# Antibody interface review: a gamma-glutamylcyclotransferase AIG2-like target

The target was a gamma-glutamylcyclotransferase AIG2-like domain-containing protein from Rhodobacterales, possibly a single domain of it. The site spanned helical surfaces and neighbouring acidic loops, and the binder was an antibody Fv.

Target sequence: MEALFVYGTLRASADHPMGRLLRDHARLVGRGHIRARLYVIDDPDEPGQNFYPGALPSPDPEDRVHGEVYEVVDPEAVFPAFDRYEACSPDHPEPHEFILREVPVTMEDGATLRARSYLYSWDVGDAERVTSGRYEDRAPDVR

Starting Fv: VH: QVQLVQSGAEVKKPGASVKVSCKASGYNIKRHFLHWVRQAPGQGLEWMGYIVPANGVTKYNEKFKGKATMTSDTSASTAYMELSSLRSDDTAVYYCARESRRELVLDYWGQGTTVTVSS VL: DIVMTQSPSTLSASVGDRVTITCKASQSIYGFLAWYQQKPGKAPKLLISDASKLQSGVPSRFSGSGSGTEFTLTISSLQPDDFATYFCQQYLNFPWTFGQGTKLEIK

Predicted complex (target, then binder):
Amino acid sequence: MEALFVYGTLRASADHPMGRLLRDHARLVGRGHIRARLYVIDDPDEPGQNFYPGALPSPDPEDRVHGEVYEVVDPEAVFPAFDRYEACSPDHPEPHEFILREVPVTMEDGATLRARSYLYSWDVGDAERVTSGRYEDRAPDVR
Amino acid sequence: QVQLVQSGAEVKKPGASVKVSCKASGYNIKRHFLHWVRQAPGQGLEWMGYIVPANGVTKYNEKFKGKATMTSDTSASTAYMELSSLRSDDTAVYYCARESRRELVLDYWGQGTTVTVSS
Amino acid sequence: DIVMTQSPSTLSASVGDRVTITCKASQSIYGFLAWYQQKPGKAPKLLISDASKLQSGVPSRFSGSGSGTEFTLTISSLQPDDFATYFCQQYLNFPWTFGQGTKLEIK
Repeated sequence: MEALFVYGTLRASADHPMGRLLRDHARLVGRGHIRARLYVIDDPDEPGQNFYPGALPSPDPEDRVHGEVYEVVDPEAVFPAFDRYEACSPDHPEPHEFILREVPVTMEDGATLRARSYLYSWDVGDAERVTSGRYEDRAPDVR
Repeated sequence: QVQLVQSGAEVKKPGASVKVSCKASGYNIKRHFLHWVRQAPGQGLEWMGYIVPANGVTKYNEKFKGKATMTSDTSASTAYMELSSLRSDDTAVYYCARESRRELVLDYWGQGTTVTVSS
Repeated sequence: DIVMTQSPSTLSASVGDRVTITCKASQSIYGFLAWYQQKPGKAPKLLISDASKLQSGVPSRFSGSGSGTEFTLTISSLQPDDFATYFCQQYLNFPWTFGQGTKLEIK
């Protein structure tokens, strides 16, 4: 049984092809958070044109990134597609921008589960931090 | 500006080989997969495979294994596709196209290279 | 392999018409579908990704819809620049596959 924590636009409730794929091949376990900081990543290949969430592990216990945990029923349908989308498949050159890592997830009921999540591994530099840990709370692009 | 510029048209006899080039500018060739797509005269588009310029990894449509060989030279920002043992049904326009990093689509295309195989 | 089937193969229309092109996949592709426009002697141009996401610089009269196995490309008011061949393409599974194309002609 594989558990996956999703904290961005790839949630099963999102109107996105990856979310639809996840919905068909995985079961929602619940909502929770991981000990991490959430950033708005400006795509280095398309500066100012393409933004996406990136979560980095944090030693600070007050740092939270909120998301959903899925039990992946069909790993062979899910993980290869997610790996390509996150640019960390075996064909993608290292160092990978996102890395699939196992992390503890604190569920809304207080339980702790172990789940895998695609976490950002590059230097965030001056990227905007979303202190609420919810990507929908990011500041509007005003520049 | 992202641009893919391909080598010029080729006329070949059956049994010969041809090597098509695709020079990238306006982006770092190592950060994107580069695909090859063919279009026979009056026909639709057919995916041939891709190369990962950063590490030389390739994936071929099974139909073109043994026919096509994809390579790249990152210092020249150029990808290549060689077609071997040419036959008349290899006559087509061959396109290179860049895969977007986050959308998995072919967002920029070369102008195409016409390869004509005639006896 | 996932087979992509477009309909119609040829469509005749006049400037100002609303036109719809359909693409069917042989199995669910969820929404991993792109639409391309190709004019004679030119490379294909990406119009739409993810079934409905309009690409930068593409006129708003173009729209895409659908999920699962059935997808449509719509041009709300046809312009002279829109006469071309249109291809759908799935990018869920390798080999990536294209529809056979729809040629949009002046009536």

All structures and outcomes here were computed from models of the interface, not measured. Numbering runs sequentially along each chain.

At the start, the light chain lay against the target's helical patch from P17 to H25. The heavy chain met the target loops carrying D45 and E46 and running from D91 to P93, and both chains touched target R84. Each candidate was made from the best design so far, called the parent.

## The D91 loop and the helical patch

The first candidate carried heavy F33->R/Y50->Q. In CDR-H1, F33 had rested against target D91 and H92, while Y50 in CDR-H2 had hydrogen-bonded to D91. The pair was predicted to be deleterious. No reliable pose emerged, so it is only an inference that flexible polar side chains fitted this loop less well than rings.

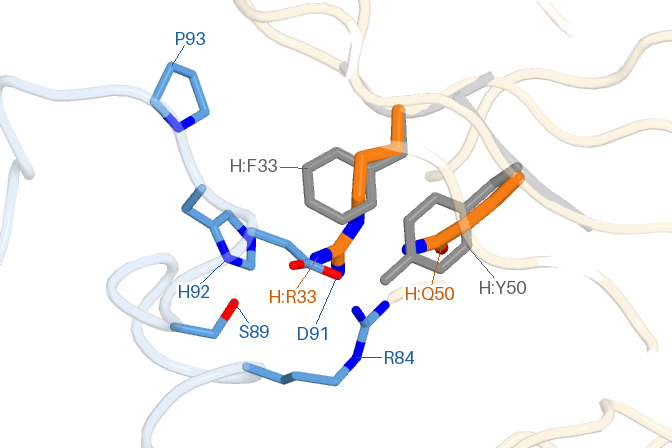
Heavy F33->R/Y50->Q is laid onto the parent's pose near target D91, H92 and P93, with old side chains gray, new ones orange and target residues blue. Dashes in these pictures mark polar contacts in a single prediction; the text goes by what most predictions agree on, which may be fewer bonds.

Light G31->V/F94->R changed a CDR-L1 glycine that grazed target P17 and R20, and a CDR-L3 ring that lay against target R84. The modelled interaction became much weaker, and the Fv could not be placed with confidence. Valine may have crowded the helix, or the new arginine may have repelled R84.

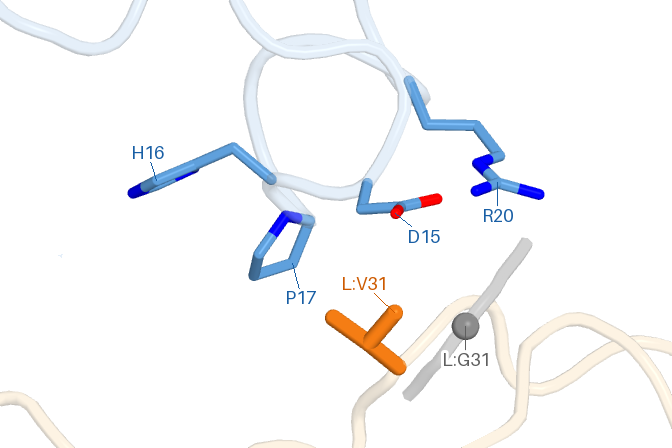
Light G31->V is shown beside target H16, P17 and R20.

Light Y30->V replaced a CDR-L1 tyrosine that contacted target R20, L21 and D24, with hydrogen bonds to H25 and, through its backbone, R20. This swap was predicted to be deleterious. Valine kept only the packing against R20 and L21, and heavy R102 lost its bond to the target Y85 backbone. A short, nonpolar side chain probably could not span this patch.

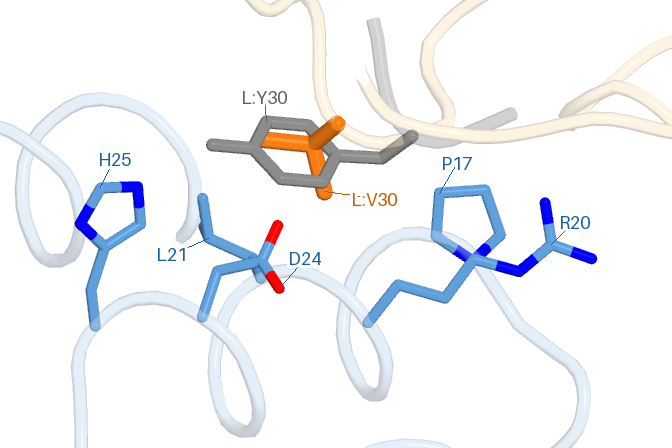
Light Y30->V is shown with target R20, L21, D24 and H25.

In the same loop, light G31->A/F32->Y altered the glycine near target P17 and R20 and the phenylalanine covering target P17 and M18. The prediction was strongly deleterious, with no dependable pose. An added methyl or hydroxyl may have lacked room against this largely nonpolar surface, though neither was tested alone.

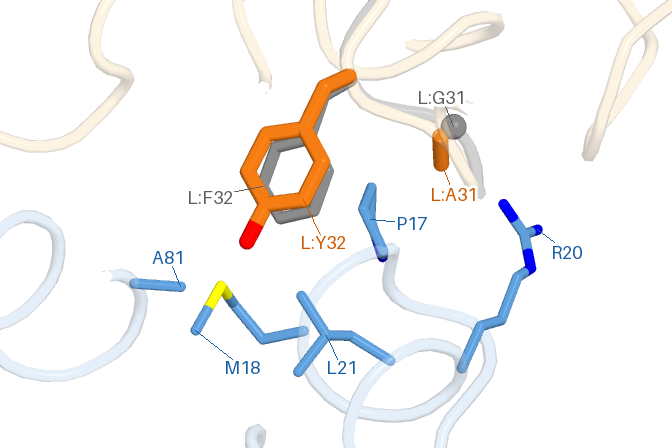
Light G31->A/F32->Y is laid onto the parent's pose near target P17, M18, R20 and L21.

## Around target R84

Heavy F33->Y/light F94->A changed one ring lying against target D91 and H92 and another against target R84. A far weaker modelled interaction followed, again without a trustworthy pose. Alanine may have left R84 uncovered, consistent with the earlier candidate lacking light F94, but the added heavy-chain hydroxyl could also have mattered.

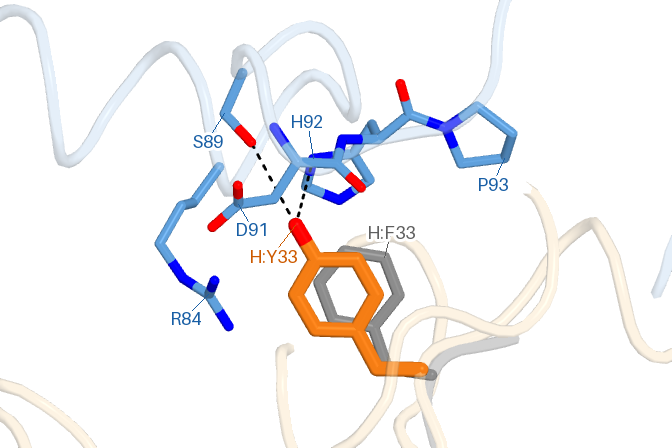
Heavy F33->Y is shown near target R84, D91 and H92.

Light W96->Y exchanged a CDR-L3 tryptophan that only brushed target R84. The swap was predicted to be beneficial, and this candidate became the parent. Tyrosine formed a hydrogen bond to R84. Its hydroxyl probably gave the arginine an acceptor that tryptophan could not offer, while preserving an aromatic ring.

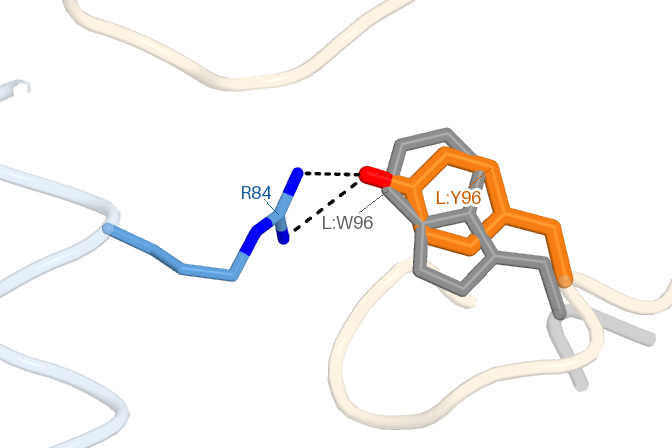
Light W96->Y is shown beside target R84.

## The acidic loops facing CDR-H1 and CDR-H2

Heavy H32->F replaced a CDR-H1 histidine that both leaned on target D45 and hydrogen-bonded to it. The modelled interaction grew stronger, and the swap was carried forward with light Y96. Phenylalanine kept the packing without the bond. Elsewhere, hydrogen bonds appeared from heavy N55 to the target D91 backbone and from light Y30 to target D24, suggesting that the benefit came from how the whole Fv settled.

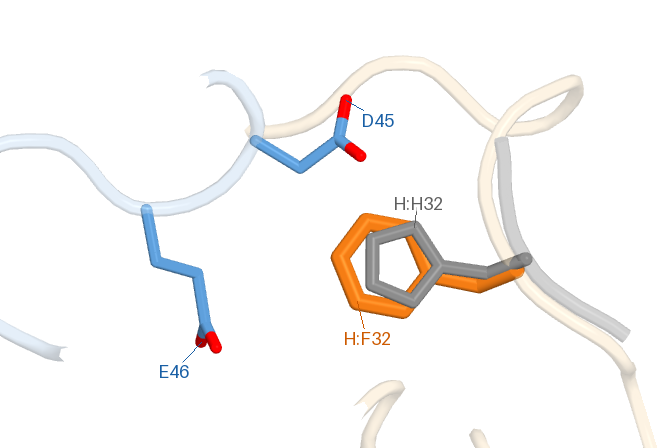
Heavy H32->F is shown with target D45 and E46.

Heavy N55->Y changed the CDR-H2 asparagine now bonded to the target D91 backbone. It was predicted to be strongly deleterious. Tyrosine reached target P93 and bonded to the E94 backbone instead, while heavy V57 lost contact with D91. The larger side chain apparently gained its contacts at the expense of a better fit around D91.

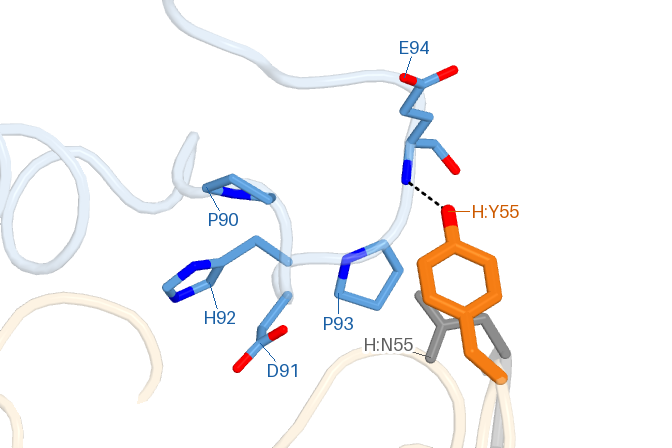
Heavy N55->Y is shown along target D91, P93 and E94.

Heavy F32->Y/L104->N altered the ring against target D45 and a CDR-H3 leucine against target R84. The modelled interaction weakened sharply. Tyrosine still met D45, but asparagine only skimmed target R84 and Y85, and both hydrogen bonds gained with heavy F32 disappeared. Reduced nonpolar packing on R84 was a plausible cause, though the swaps were not separated.

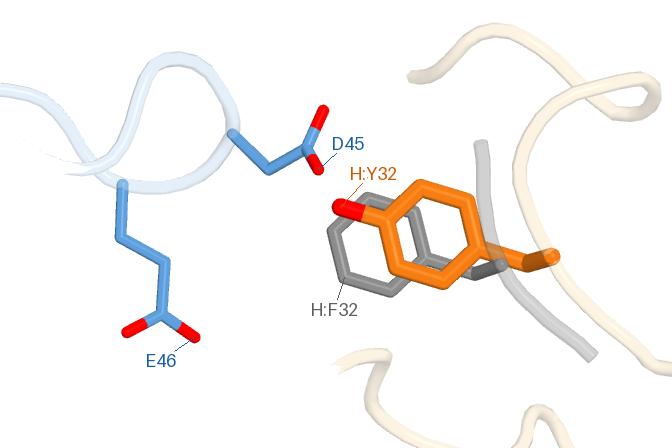
Heavy F32->Y is shown beside target D45 and E46.

Heavy Y50->H replaced the tyrosine hydrogen-bonded to target D91. This change was predicted to be highly deleterious. Histidine held no steady contact, heavy N55 and V57 lost their hold on D91, and heavy E99 lost its salt bridge to target R84, although the light L92 backbone gained a bond there. Histidine was probably too short to anchor the loop.

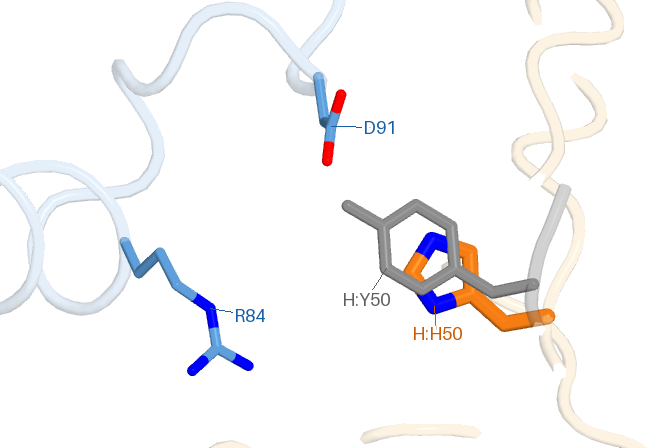
Heavy Y50->H is shown with target R84 and D91.

Heavy V57->I enlarged a CDR-H2 side chain resting on target D91. The predicted effect was neutral, so the parent kept valine. Isoleucine made the same contact, suggesting that an extra carbon was tolerated but added little.

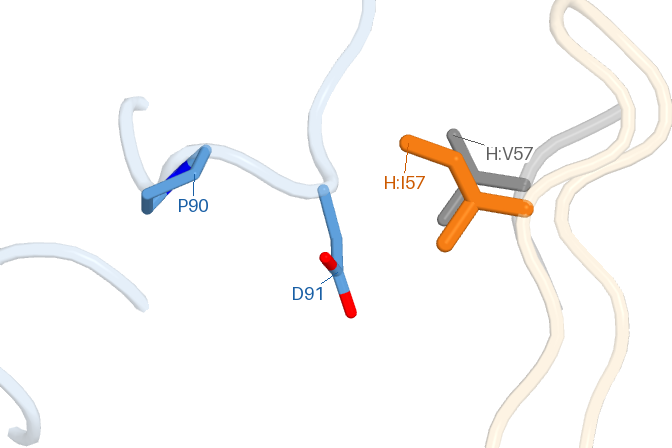
Heavy V57->I is shown near target P90 and D91.

## CDR-H3 and its neighbours

Heavy E99->I/L104->G changed two partners of target R84: the glutamate that paired with its charge and the leucine that lay against it. The modelled interaction was much weaker. Neither new residue kept a steady target contact. The light Y91 and L92 backbones bonded to R84, but heavy N55 and light Y30 lost hydrogen bonds. Those backbone contacts probably could not replace both charge pairing and packing.

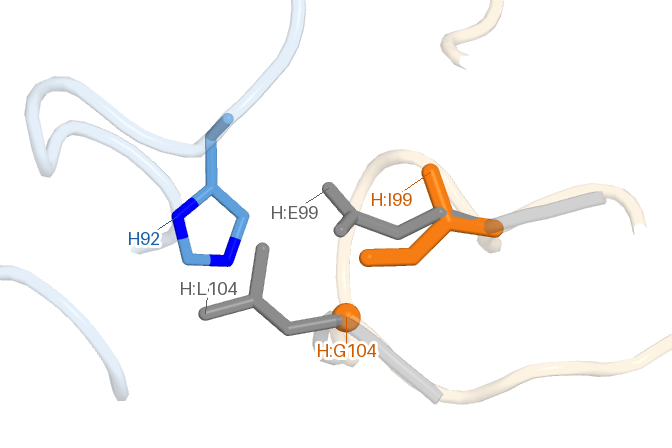
Heavy E99->I/L104->G is shown near target H92, with the parent laid onto the new pose.

Heavy L104->N/light Y96->T replaced that leucine and the tyrosine hydrogen-bonded to target R84. The combination was predicted to be deleterious. Asparagine did lie against R84 this time, and heavy R102 gained contact with target Y85, but threonine had no lasting contact. Heavy N55 and light Y30 again lost bonds. Threonine's short reach may have contributed.

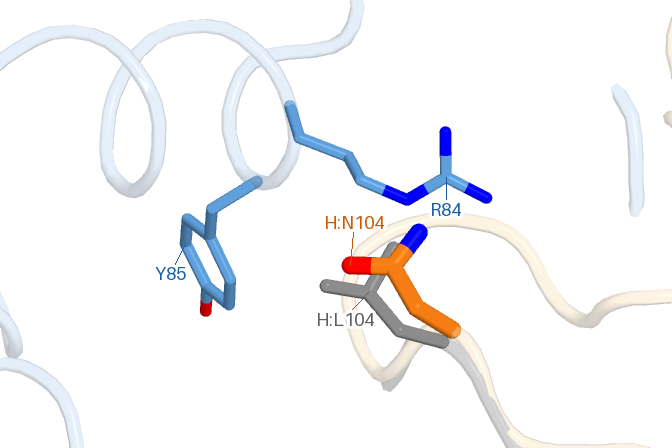
Heavy L104->N is shown with target R84 and Y85.

Heavy R101->I/light Y96->L changed the same tyrosine at target R84, plus a CDR-H3 arginine that lay against target D45 and formed salt bridges with D45 and E97. The modelled interaction weakened greatly. Isoleucine made only glancing contacts, leucine made no steady ones, and heavy R98 and N55 lost their links to target E46 and D91. New contacts from heavy V52 to target P93 and light Y91 to R84 apparently could not offset losses across the site.

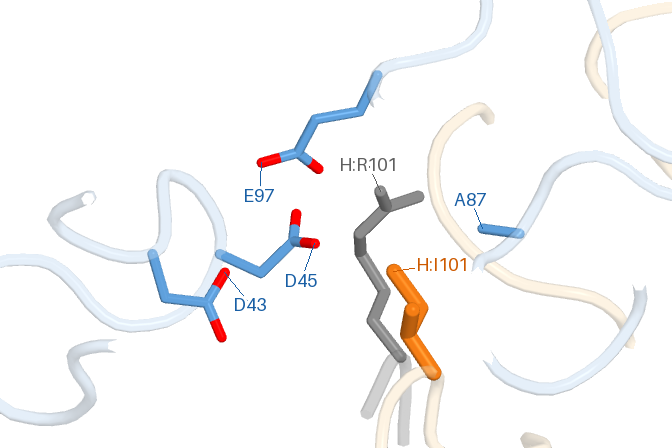
Heavy R101->I is shown among target D43, D45, A87 and E97.

Heavy R101->I was then made alone, replacing the arginine paired with target D45 and E97. It was predicted to be deleterious, though less so than with light Y96->L, which supported the value of that tyrosine. Isoleucine only grazed target D45 and A87. Heavy R102 gained contact with target F98, and light Y30 lost its bond to target D24. The salt bridges seemed to have gone without adequate packing in return.

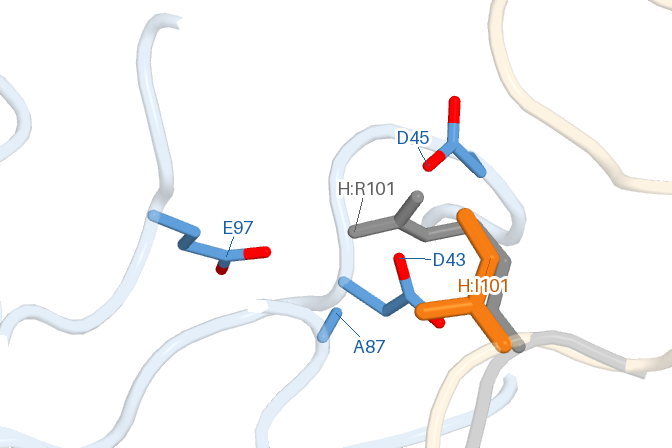
Heavy R101->I is shown beside target D43, D45, A87 and E97.

Heavy R101->W put a large aromatic side chain in place of the same partner of target D45 and E97. The prediction was strongly deleterious. Tryptophan settled against target A87 instead, with the same changes elsewhere as for isoleucine alone. Its rigid, uncharged bulk probably fitted poorly among the acidic residues.

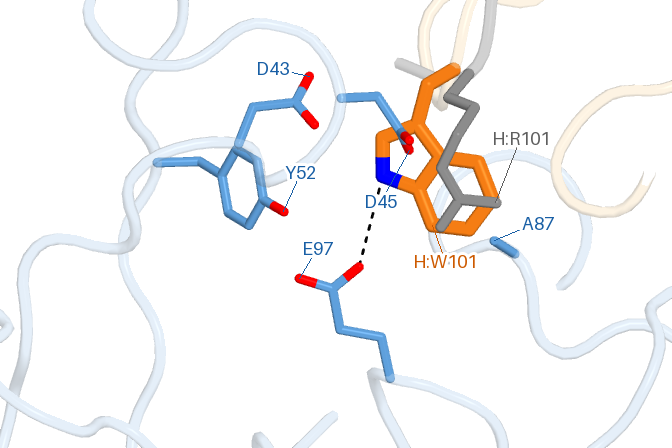
Heavy R101->W is shown with target D45, Y52, A87 and E97.

Heavy A54->G/R101->I changed a CDR-H2 alanine resting on target P93, along with the arginine bridging target D45 and E97. The pair was predicted to be beneficial and became the parent. Glycine scarcely met P93, but heavy V52 and N55 now lay against it. Isoleucine packed against D45, and heavy R31 gained a salt bridge to E97. Since isoleucine alone had weakened the modelled interaction in the same parent, glycine made the difference, perhaps by letting CDR-H2 settle closer. It was never tested with the arginine retained.

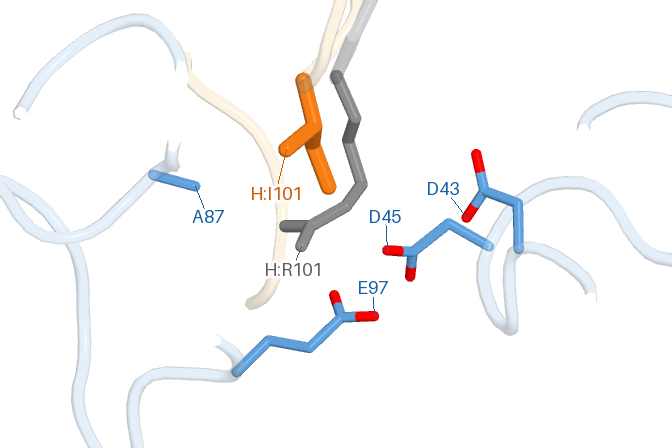
Heavy R101->I is shown near target D43, D45, A87 and E97.

## The whole interface

The best design combined heavy H32->F/A54->G/R101->I with light W96->Y. Its modelled interaction was far stronger than that of the starting Fv, and its interface was predicted with confidence.

Final Fv: VH: QVQLVQSGAEVKKPGASVKVSCKASGYNIKRFFLHWVRQAPGQGLEWMGYIVPGNGVTKYNEKFKGKATMTSDTSASTAYMELSSLRSDDTAVYYCARESIRELVLDYWGQGTTVTVSS VL: DIVMTQSPSTLSASVGDRVTITCKASQSIYGFLAWYQQKPGKAPKLLISDASKLQSGVPSRFSGSGSGTEFTLTISSLQPDDFATYFCQQYLNFPYTFGQGTKLEIK

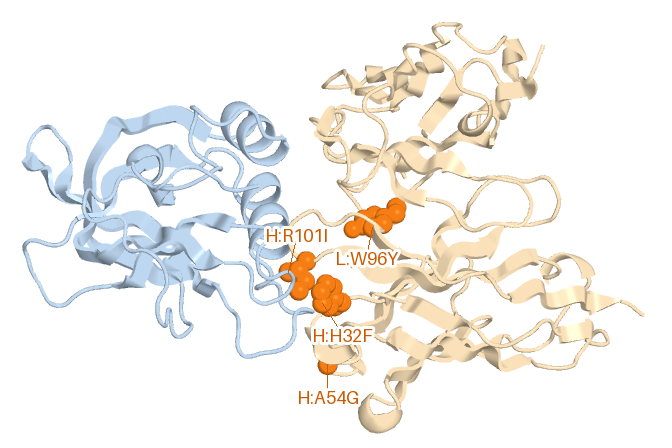
The whole final complex is shown with the target pale blue, the binder pale orange and side chains that differ from the start as orange spheres.

At target R84, the predictions favored a mix of charge, packing and hydrogen bonding: tyrosine at light 96, with nonpolar side chains at light 94 and heavy 104. The evidence for those two positions and for heavy E99 came only from paired swaps, and the E99 salt bridge was absent from the final model. On the helical patch, they favored light Y30 for its reach and hydroxyl and, less certainly, keeping light G31 and F32.

Along the target's D91 loop, the predictions favored tyrosine at heavy 50, a compact asparagine at heavy 55, and valine or isoleucine at heavy 57, with heavy F33 retained. Near target D45, they favored phenylalanine at heavy 32, with heavy R31 and R98 supplying positive charge. Heavy 101 suited arginine, or isoleucine when accompanied by glycine at heavy 54.

The predictions argued against shortening the hydrogen-bonding tyrosines, placing bulky rings at heavy 55 or 101, and stripping away the side chains around target R84.